# A nanobody against a Bacillales phage tail assembly protein

A proline stands out in the chosen site on this phage tail assembly protein from Bacillales. It sits in a short loop just after a lysine and a valine, with a phenylalanine from a strand on one side of the site and helices on the other.

Target sequence: MTENKNIFKLSKSVNFDGKEYTELTLAFGELTGSDILAAEAQYLGTGGQPTVLETSKRFQAITAAKVAKVPVELIYQLSAKDFSKITMQVQNFLLA

Starting nanobody (VHH): EVQLVESGGGLVQAGGSLRLSCVASGITISNAYMAWYRQPPGNERDWVATIYGDDKFYADSVKGRFTVSRDNAKNTLYLQMNSLEPEDTATYYCWDEGRGIWGQGTLVTVSS

Folding the sequences together gives this model.
């Protein structure tokens, strides 16, 4: 049950709201269609434009935040390298 | 039907305080990942604060002035806003991460 989690180690730690993050736990196995619809609602409600969501970096970041159970603003503060890697994991999960 | 209804907005002088409420119906928010966002006139919604269980997160612009909290018995999310500034003027929205639901918003106007 608890073994379906993916540990994403950050190459550069992030200080967010006074806490240091060196890794994120990505619970992809817990995602449902309802979670994807919630990510879409967040994307659209925060200024996202209609598009092919599965390839949108902003949508992918929102989805990453959902599986990691952190505010998406933490995902936006990742290094460009870590951000690119984590959003690519989301894209691969959604399109595989 | 699931609904989030914000209240407690209004006109307040700079330096003042307001407490916003978000009453949830059709869902239980006791363990929900909940957040407050705000939309200044003519702008996008910006993140303000998040609560998940006992964890609380704040945007830098409100840290130390705003406090997010939850009353599980009343199924209500709160935002206590102190030391308000004109830059805090916005429509404030409640967000339920688990259900993907926005509230309708409550307007806060801070005059100088």
């Amino acid at each position: 049950m608890t073994e379906n989690k993916n540990i994403f180690k950050l190459s550069k730690s992030v200080n967010f709201d006074g806490k240091e993050y060196t890794e994120l736990t990505l619970a992809f196995g817990e995602l449902t269609g309802s979670d994807i619809l919630a990510a879409e609602a967040q994307y659209l409600g925060t200024g996202g434009q209609p598009t092919v969501l599965e390839t949108s970096k902003r949508f992918q970041a929102i989805t990453a935040a959902k599986v990691a159970k952190v505010p998406v603003e933490l995902i936006y503060q990742l290094s460009a390298k870590d951000f690119s890697k984590i959003t690519m994991q989301v894209q691969n999960f959604l399109l595989a | 039907e699931v609904q989030l209804v914000e209240s407690g907005g209004g006109l307040v002088q700079a330096g003042g305080s307001l407490r916003l409420s978000c009453v949830a119906s059709g869902i239980t928010i006791s363990n929900a990942y909940m957040a407050w966002y705000r939309q200044p006139p003519g702008n996008e919604r910006d993140w303000v604060a998040t609560i998940y269980g006992d964890d609380k997160f704040y945007a830098d612009s409100v840290k130390g002035r705003f406090t997010v909290s939850r009353d599980n018995a009343k199924n209500t999310l709160y935002l206590q806003m102190n030391s308000l500034e004109p830059e805090d003027t916005a429509t404030y929205y409640c967000w339920d991460e688990g259900r993907g639901i926005w509230g309708q918003g409550t307007l806060v106007t801070v005059s100088s």

All structures and binding effects here are computed estimates that would have to be confirmed by experiment. Numbering runs sequentially along each chain and follows no antibody scheme.

The starting nanobody used both its CDRs and its framework. Its W47 and F57 covered target F16 and P71, while W95 and W102 lay against the helix carrying target A41 to T46. Each variant was built on the reference, the best design up to that point, and compared with it. All edits were in the binder.

## D55W and Y58K

In CDR2, D55 had no lasting contact with the target, while Y58 hydrogen-bonded through its backbone to target D17. With both replaced, predicted affinity fell. The variant could not be placed reliably, and the edits were dropped. A lysine near D17 looks attractive, but the existing bond belonged to the main chain, and either edit may have disturbed the local shape.

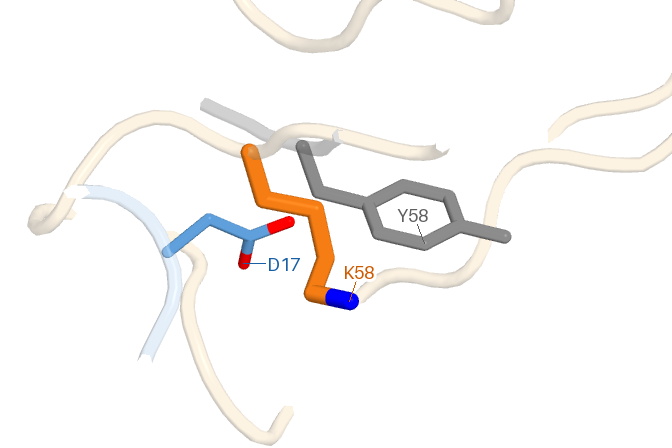
Y58K beside target D17, with the old side chain gray, the new one orange and target residues blue. These views use one predicted model apiece and draw its polar contacts as dashes; the text follows the consensus of the predictions, so the two can differ.

## W95H

W95 in CDR3 rested on target A41 and Q42. Histidine there made the modelled interaction weaker and left the binding mode uncertain. Its small, polar ring is probably a poor substitute for a hydrophobic face against this helix.

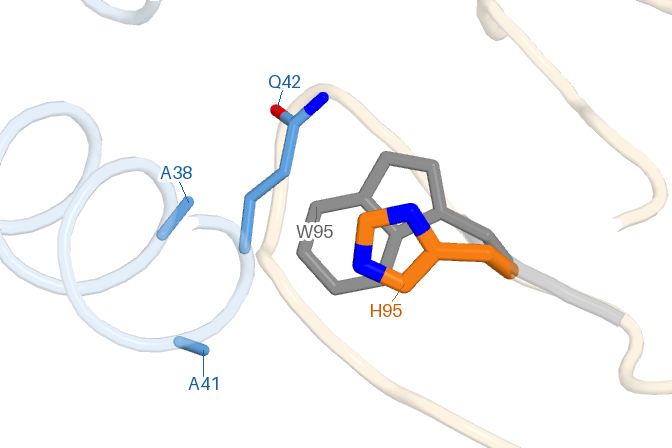
W95H overlaid on the reference pose, near target A38, A41 and Q42.

## T50N and F57V

Both edits lay in CDR2, where T50 grazed target P71 and F57 covered F16 and P71. Predicted affinity fell, with no dependable placement. Valine may be too short to span that patch, though the more polar asparagine beside the proline could equally be responsible.

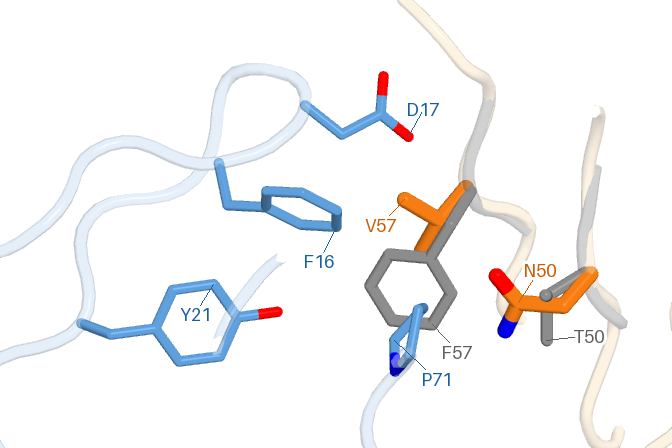
F57V and T50N overlaid on the reference pose, with target F16, D17, Y21 and P71.

## G100D

G100 in CDR3 only brushed target A38 and A41. The modelled interaction got weaker with aspartate, and no clear arrangement emerged. Alanines offer a carboxylate no partner, and the loop may also need glycine's backbone freedom.

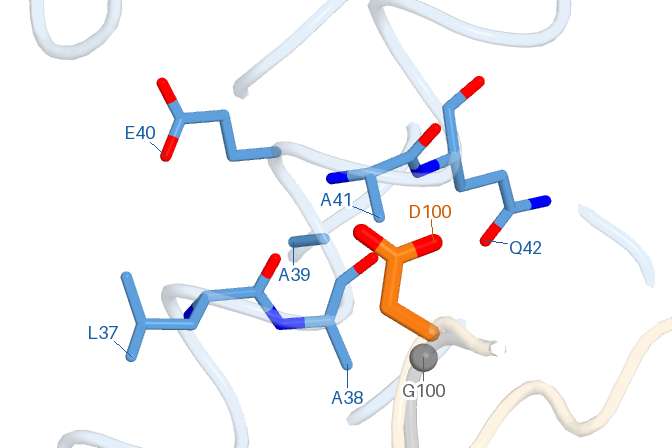
G100D overlaid on the reference pose, beside the target stretch from L37 to Q42.

## Y52R

Y52 in CDR2 leaned against target K69. Swapping it for arginine lowered predicted affinity and left the complex poorly defined. An aromatic ring can lie along a lysine's hydrocarbon chain, whereas arginine probably brought like charges together.

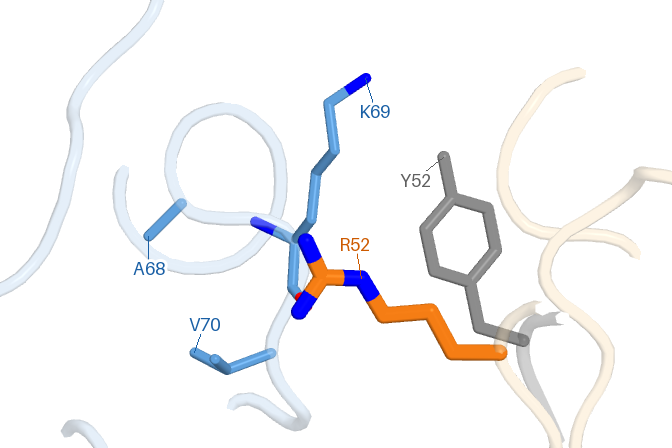
Y52R overlaid on the reference pose, near target A68, K69 and V70.

## Y33F and E97Y

Y33 in CDR1 lay on target K69 and V70 and hydrogen-bonded to the V70 backbone. E97 in CDR3 met target K66 through packing, a salt bridge and a backbone hydrogen bond. Together the edits gave a weaker modelled interaction, without a trustworthy structure. One removed a hydroxyl and the other replaced a charge with a bulky ring, and their effects could not be separated.

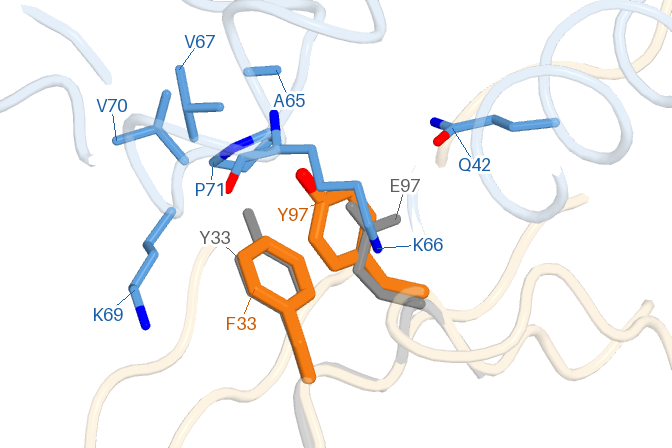
E97Y and Y33F overlaid on the reference pose, with target Q42, K66, K69 and V70.

## E97D and G100L

This variant shortened E97, the partner of target K66, and put leucine at G100, which skimmed A38 and A41. Predicted affinity fell, and the nanobody's position was unresolved. Keeping the negative charge was not enough in this pairing. Aspartate may have lacked reach, or leucine may have crowded the helix.

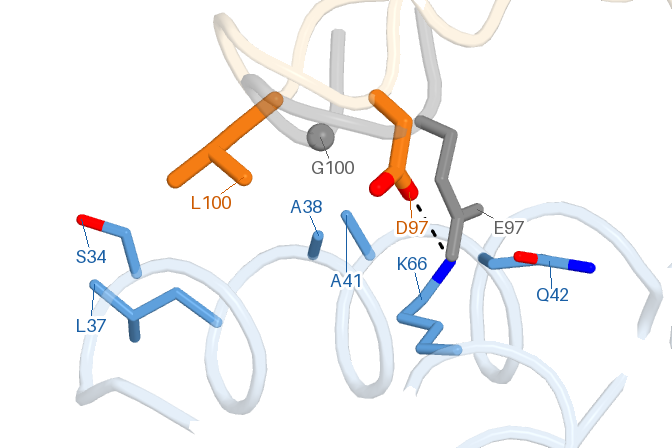
E97D and G100L near target A38, A41, Q42 and K66.

## Y33L and G98R

Y33 sat on target K69 and V70, while G98 in CDR3 made only glancing contact with A38. The modelled interaction became weaker, and the placement was doubtful. Losing the flat ring at 33 and adding a positive charge in the vicinity of target K66 are both plausible causes.

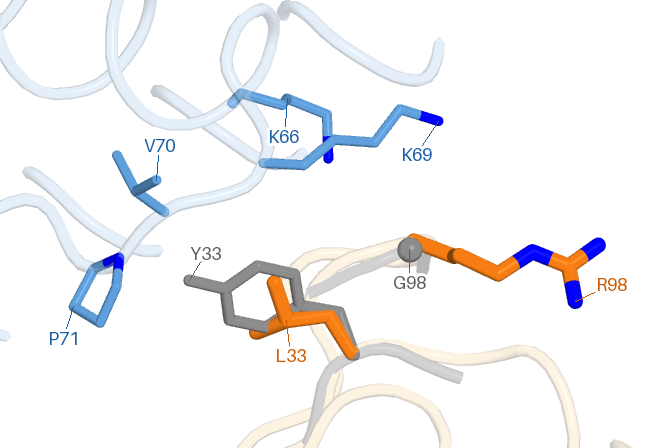
Y33L and G98R overlaid on the reference pose, with target K66, K69, V70 and P71.

## Y52R and Y58V

Arginine again replaced Y52 against target K69, now with valine at Y58, whose backbone bonded to D17. Predicted affinity fell, and no convincing complex formed in the model. Y52R had done the same alone, so this says little about valine except that it did not compensate.

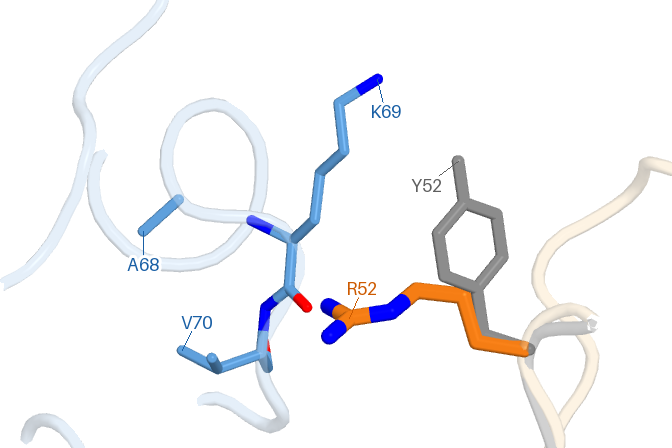
Y52R overlaid on the reference pose, beside target A68, K69 and V70.

## D55L

D55 in CDR2 held no persistent target contact. Leucine nevertheless made the modelled interaction weaker and the orientation uncertain. The contacts do not explain this, although aspartate may support the CDR2 turn or suit the nearby target lysines.

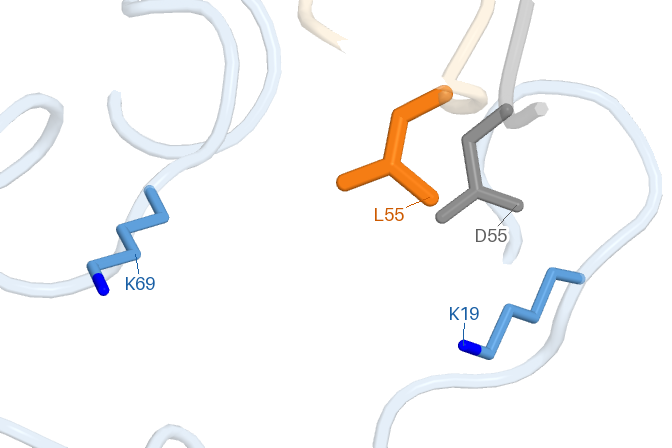
D55L with target K19 and K69.

## E97L

Here E97, which packed and paired with target K66, was changed alone. Predicted affinity fell with leucine, and the pose could not be trusted. The backbone could in principle still hydrogen-bond, so the likelier problem was a branched, nonpolar side chain near target K66 and Q42.

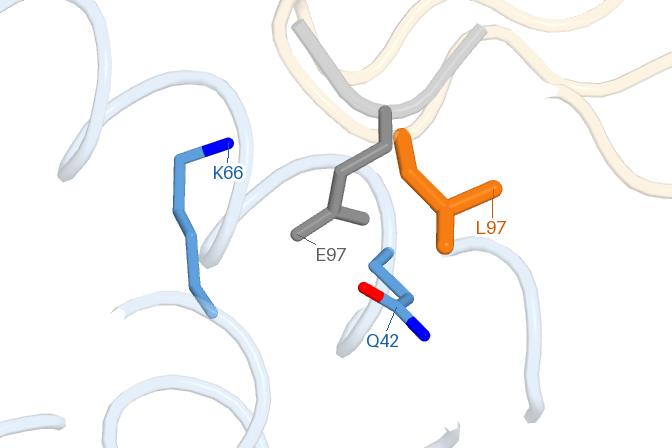
E97L overlaid on the reference pose, near target Q42 and K66.

## Y33D and G98D

Aspartates replaced Y33, on target K69 and V70, and G98, at the edge of A38. The result was a weaker modelled interaction with no settled geometry. Acids might seem suited to a lysine-bearing surface, but the edit at 33 also stripped away a broad packing face. Neither edit could be blamed individually, and the starting design remained the reference.

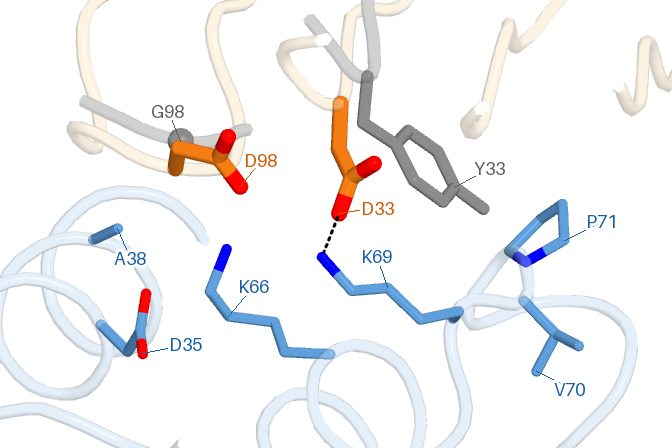
Y33D and G98D with target A38, K66, K69 and V70.

## W95F and R99A

In CDR3, W95 lay on target A41 and Q42, and R99 only grazed A38. Predicted affinity rose sharply, and this variant became the reference.

F95 kept the packing on A41 and Q42, and A99 stayed at the margin of A38. Binder K63 added packing on target D17, while binder R45 lost its contacts with G45 and T46, and E97 lost its salt bridge to K66. These shifts hardly account for so large a gain. Phenylalanine may fit the helix more neatly while staying hydrophobic, unlike histidine, and removing arginine may have eased repulsion from the target's lysines. The credit belongs to the pair.

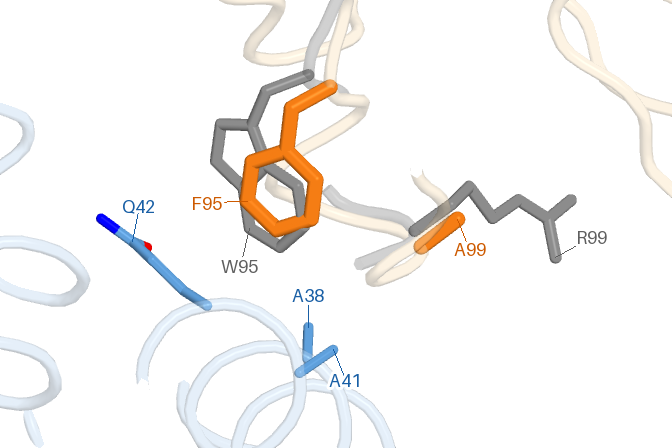
W95F and R99A beside target A38, A41 and Q42.

## F95V and E97N

In the new reference, F95 rested on target A41 and Q42, and E97 kept a backbone hydrogen bond to K66. Shortening both made the modelled interaction much weaker, with no reliable placement, so the edits were discarded. Valine may have left a gap against the helix, but asparagine's share of the loss is unknown.

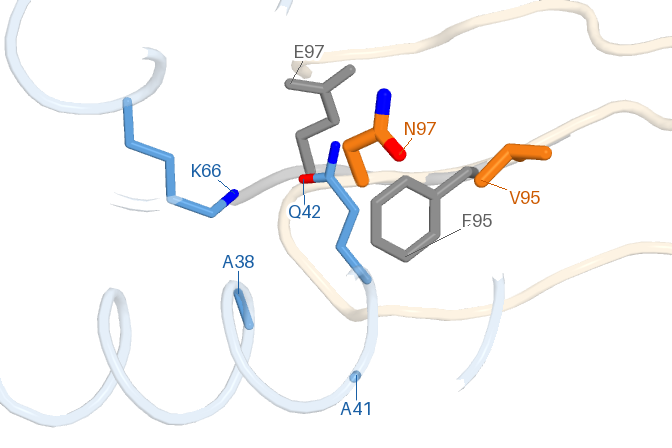
E97N and F95V with target A38, A41, Q42 and K66.

## Y33W and K56H

By now Y33 packed only on target K69, and K56 in CDR2 lightly touched D17 and K19. Predicted affinity rose, and both edits were carried forward.

W33 spread across target K66, K69 and V70, H56 merely brushed D17, and binder R45 regained its packing on T46. The larger indole plausibly covered more of the valine and the lysine stems. Histidine also reduced the positive charge near K19, so either edit could have contributed.

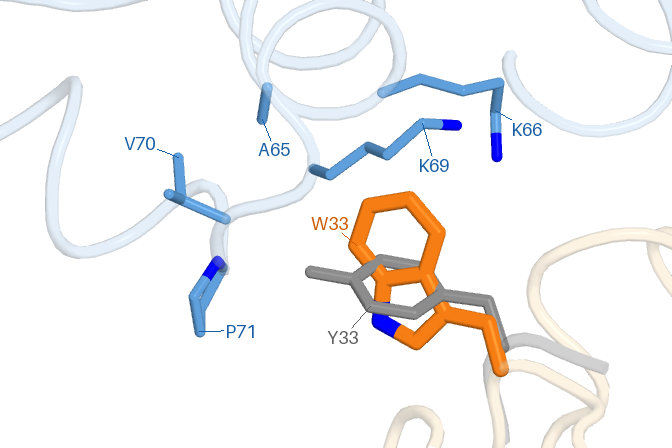
Y33W against target K66, K69, V70 and P71.

## F57K and E97Q

F57 still covered target F16 and P71, and the backbone of E97 bonded to K66. With lysine and glutamine in their places, predicted affinity was essentially unchanged, and the reference was kept.

K57 packed on F16 and P71 and also reached D17. Q97 preserved the backbone bond and hydrogen-bonded to Q42, while binder E44 gained a salt bridge to target R58. A long lysine chain can apparently stand in for some of the ring's packing, and a polar residue of glutamate's length may suffice at 97. Opposing effects could also have cancelled.

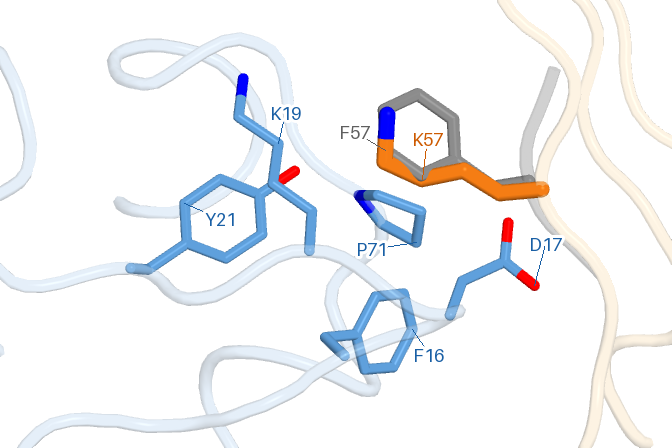
F57K with target F16, D17 and P71.

## G98D

G98 in CDR3 made only faint contact with target S34 and A38. Aspartate made the modelled interaction stronger, and the variant became the reference.

D98 packed on A38 and formed a salt bridge with K66. Binder Y37 left target Q42 and T46 to hydrogen-bond with E73, T50 settled on P71, K63 gained packing on G18, and W33 came off K66. The new charge pair is the likeliest reason for the gain, though the wider rearrangement may have helped. The same edit had lowered predicted affinity alongside Y33D, which suggests that the companion edit or the earlier background had masked its value.

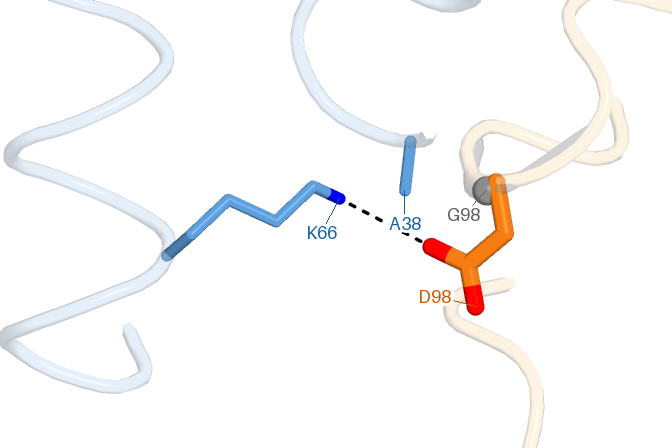
G98D near target A38 and K66, with the previous binder overlaid on the new pose.

## The final design

The best design overall carried Y33W, K56H, W95F, G98D and R99A. Its predicted affinity was far higher than at the start, and its interface was modelled with confidence.

Final sequence: EVQLVESGGGLVQAGGSLRLSCVASGITISNAWMAWYRQPPGNERDWVATIYGDDHFYADSVKGRFTVSRDNAKNTLYLQMNSLEPEDTATYYCFDEDAGIWGQGTLVTVSS

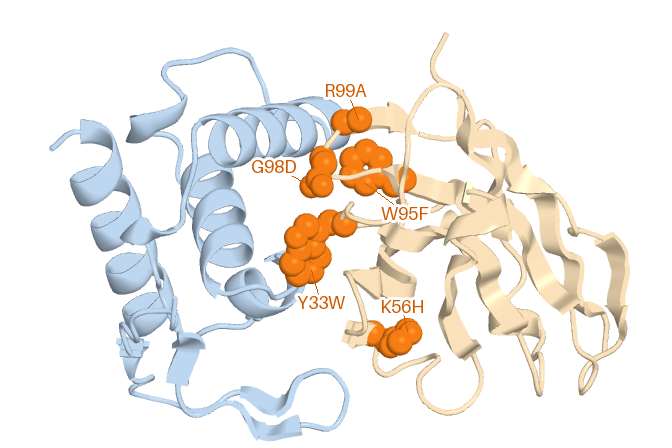
The final complex, with the target pale blue, the binder pale orange and side chains that differ from the start as orange spheres.

## What this target wants from a binder

The predictions favor hydrophobic cover with acidic side chains beside it. Binder W47 and F57 covered target F16 and P71, with T50 also on the proline, and lysine was tolerated at 57 in one pairing. Position 33 appears to want a large aromatic over K69 and V70, and position 95 a hydrophobic ring against the helix around Q42, G45 and T46. Tryptophan and phenylalanine served best there, though each arrived with a second edit.

Target K66 favored an acid at 98, the only gain traced to a single edit. E97 also paired with K66 in the final model, although a long polar side chain there may matter more than its charge. Around the edges, binder K63 and the Y58 backbone held target D17, Y37 bonded to E73, and W102 bonded to the G45 backbone.

The predictions argue against arginine at 52 facing K69, histidine at 95, leucine at 97 and aspartate at 100. Shrinking the rings at 33, 57 or 95 to short nonaromatic side chains looked unfavorable too, though only in paired edits. Even a position with little contact was not necessarily free to change: D55 and G100 are best left as they were.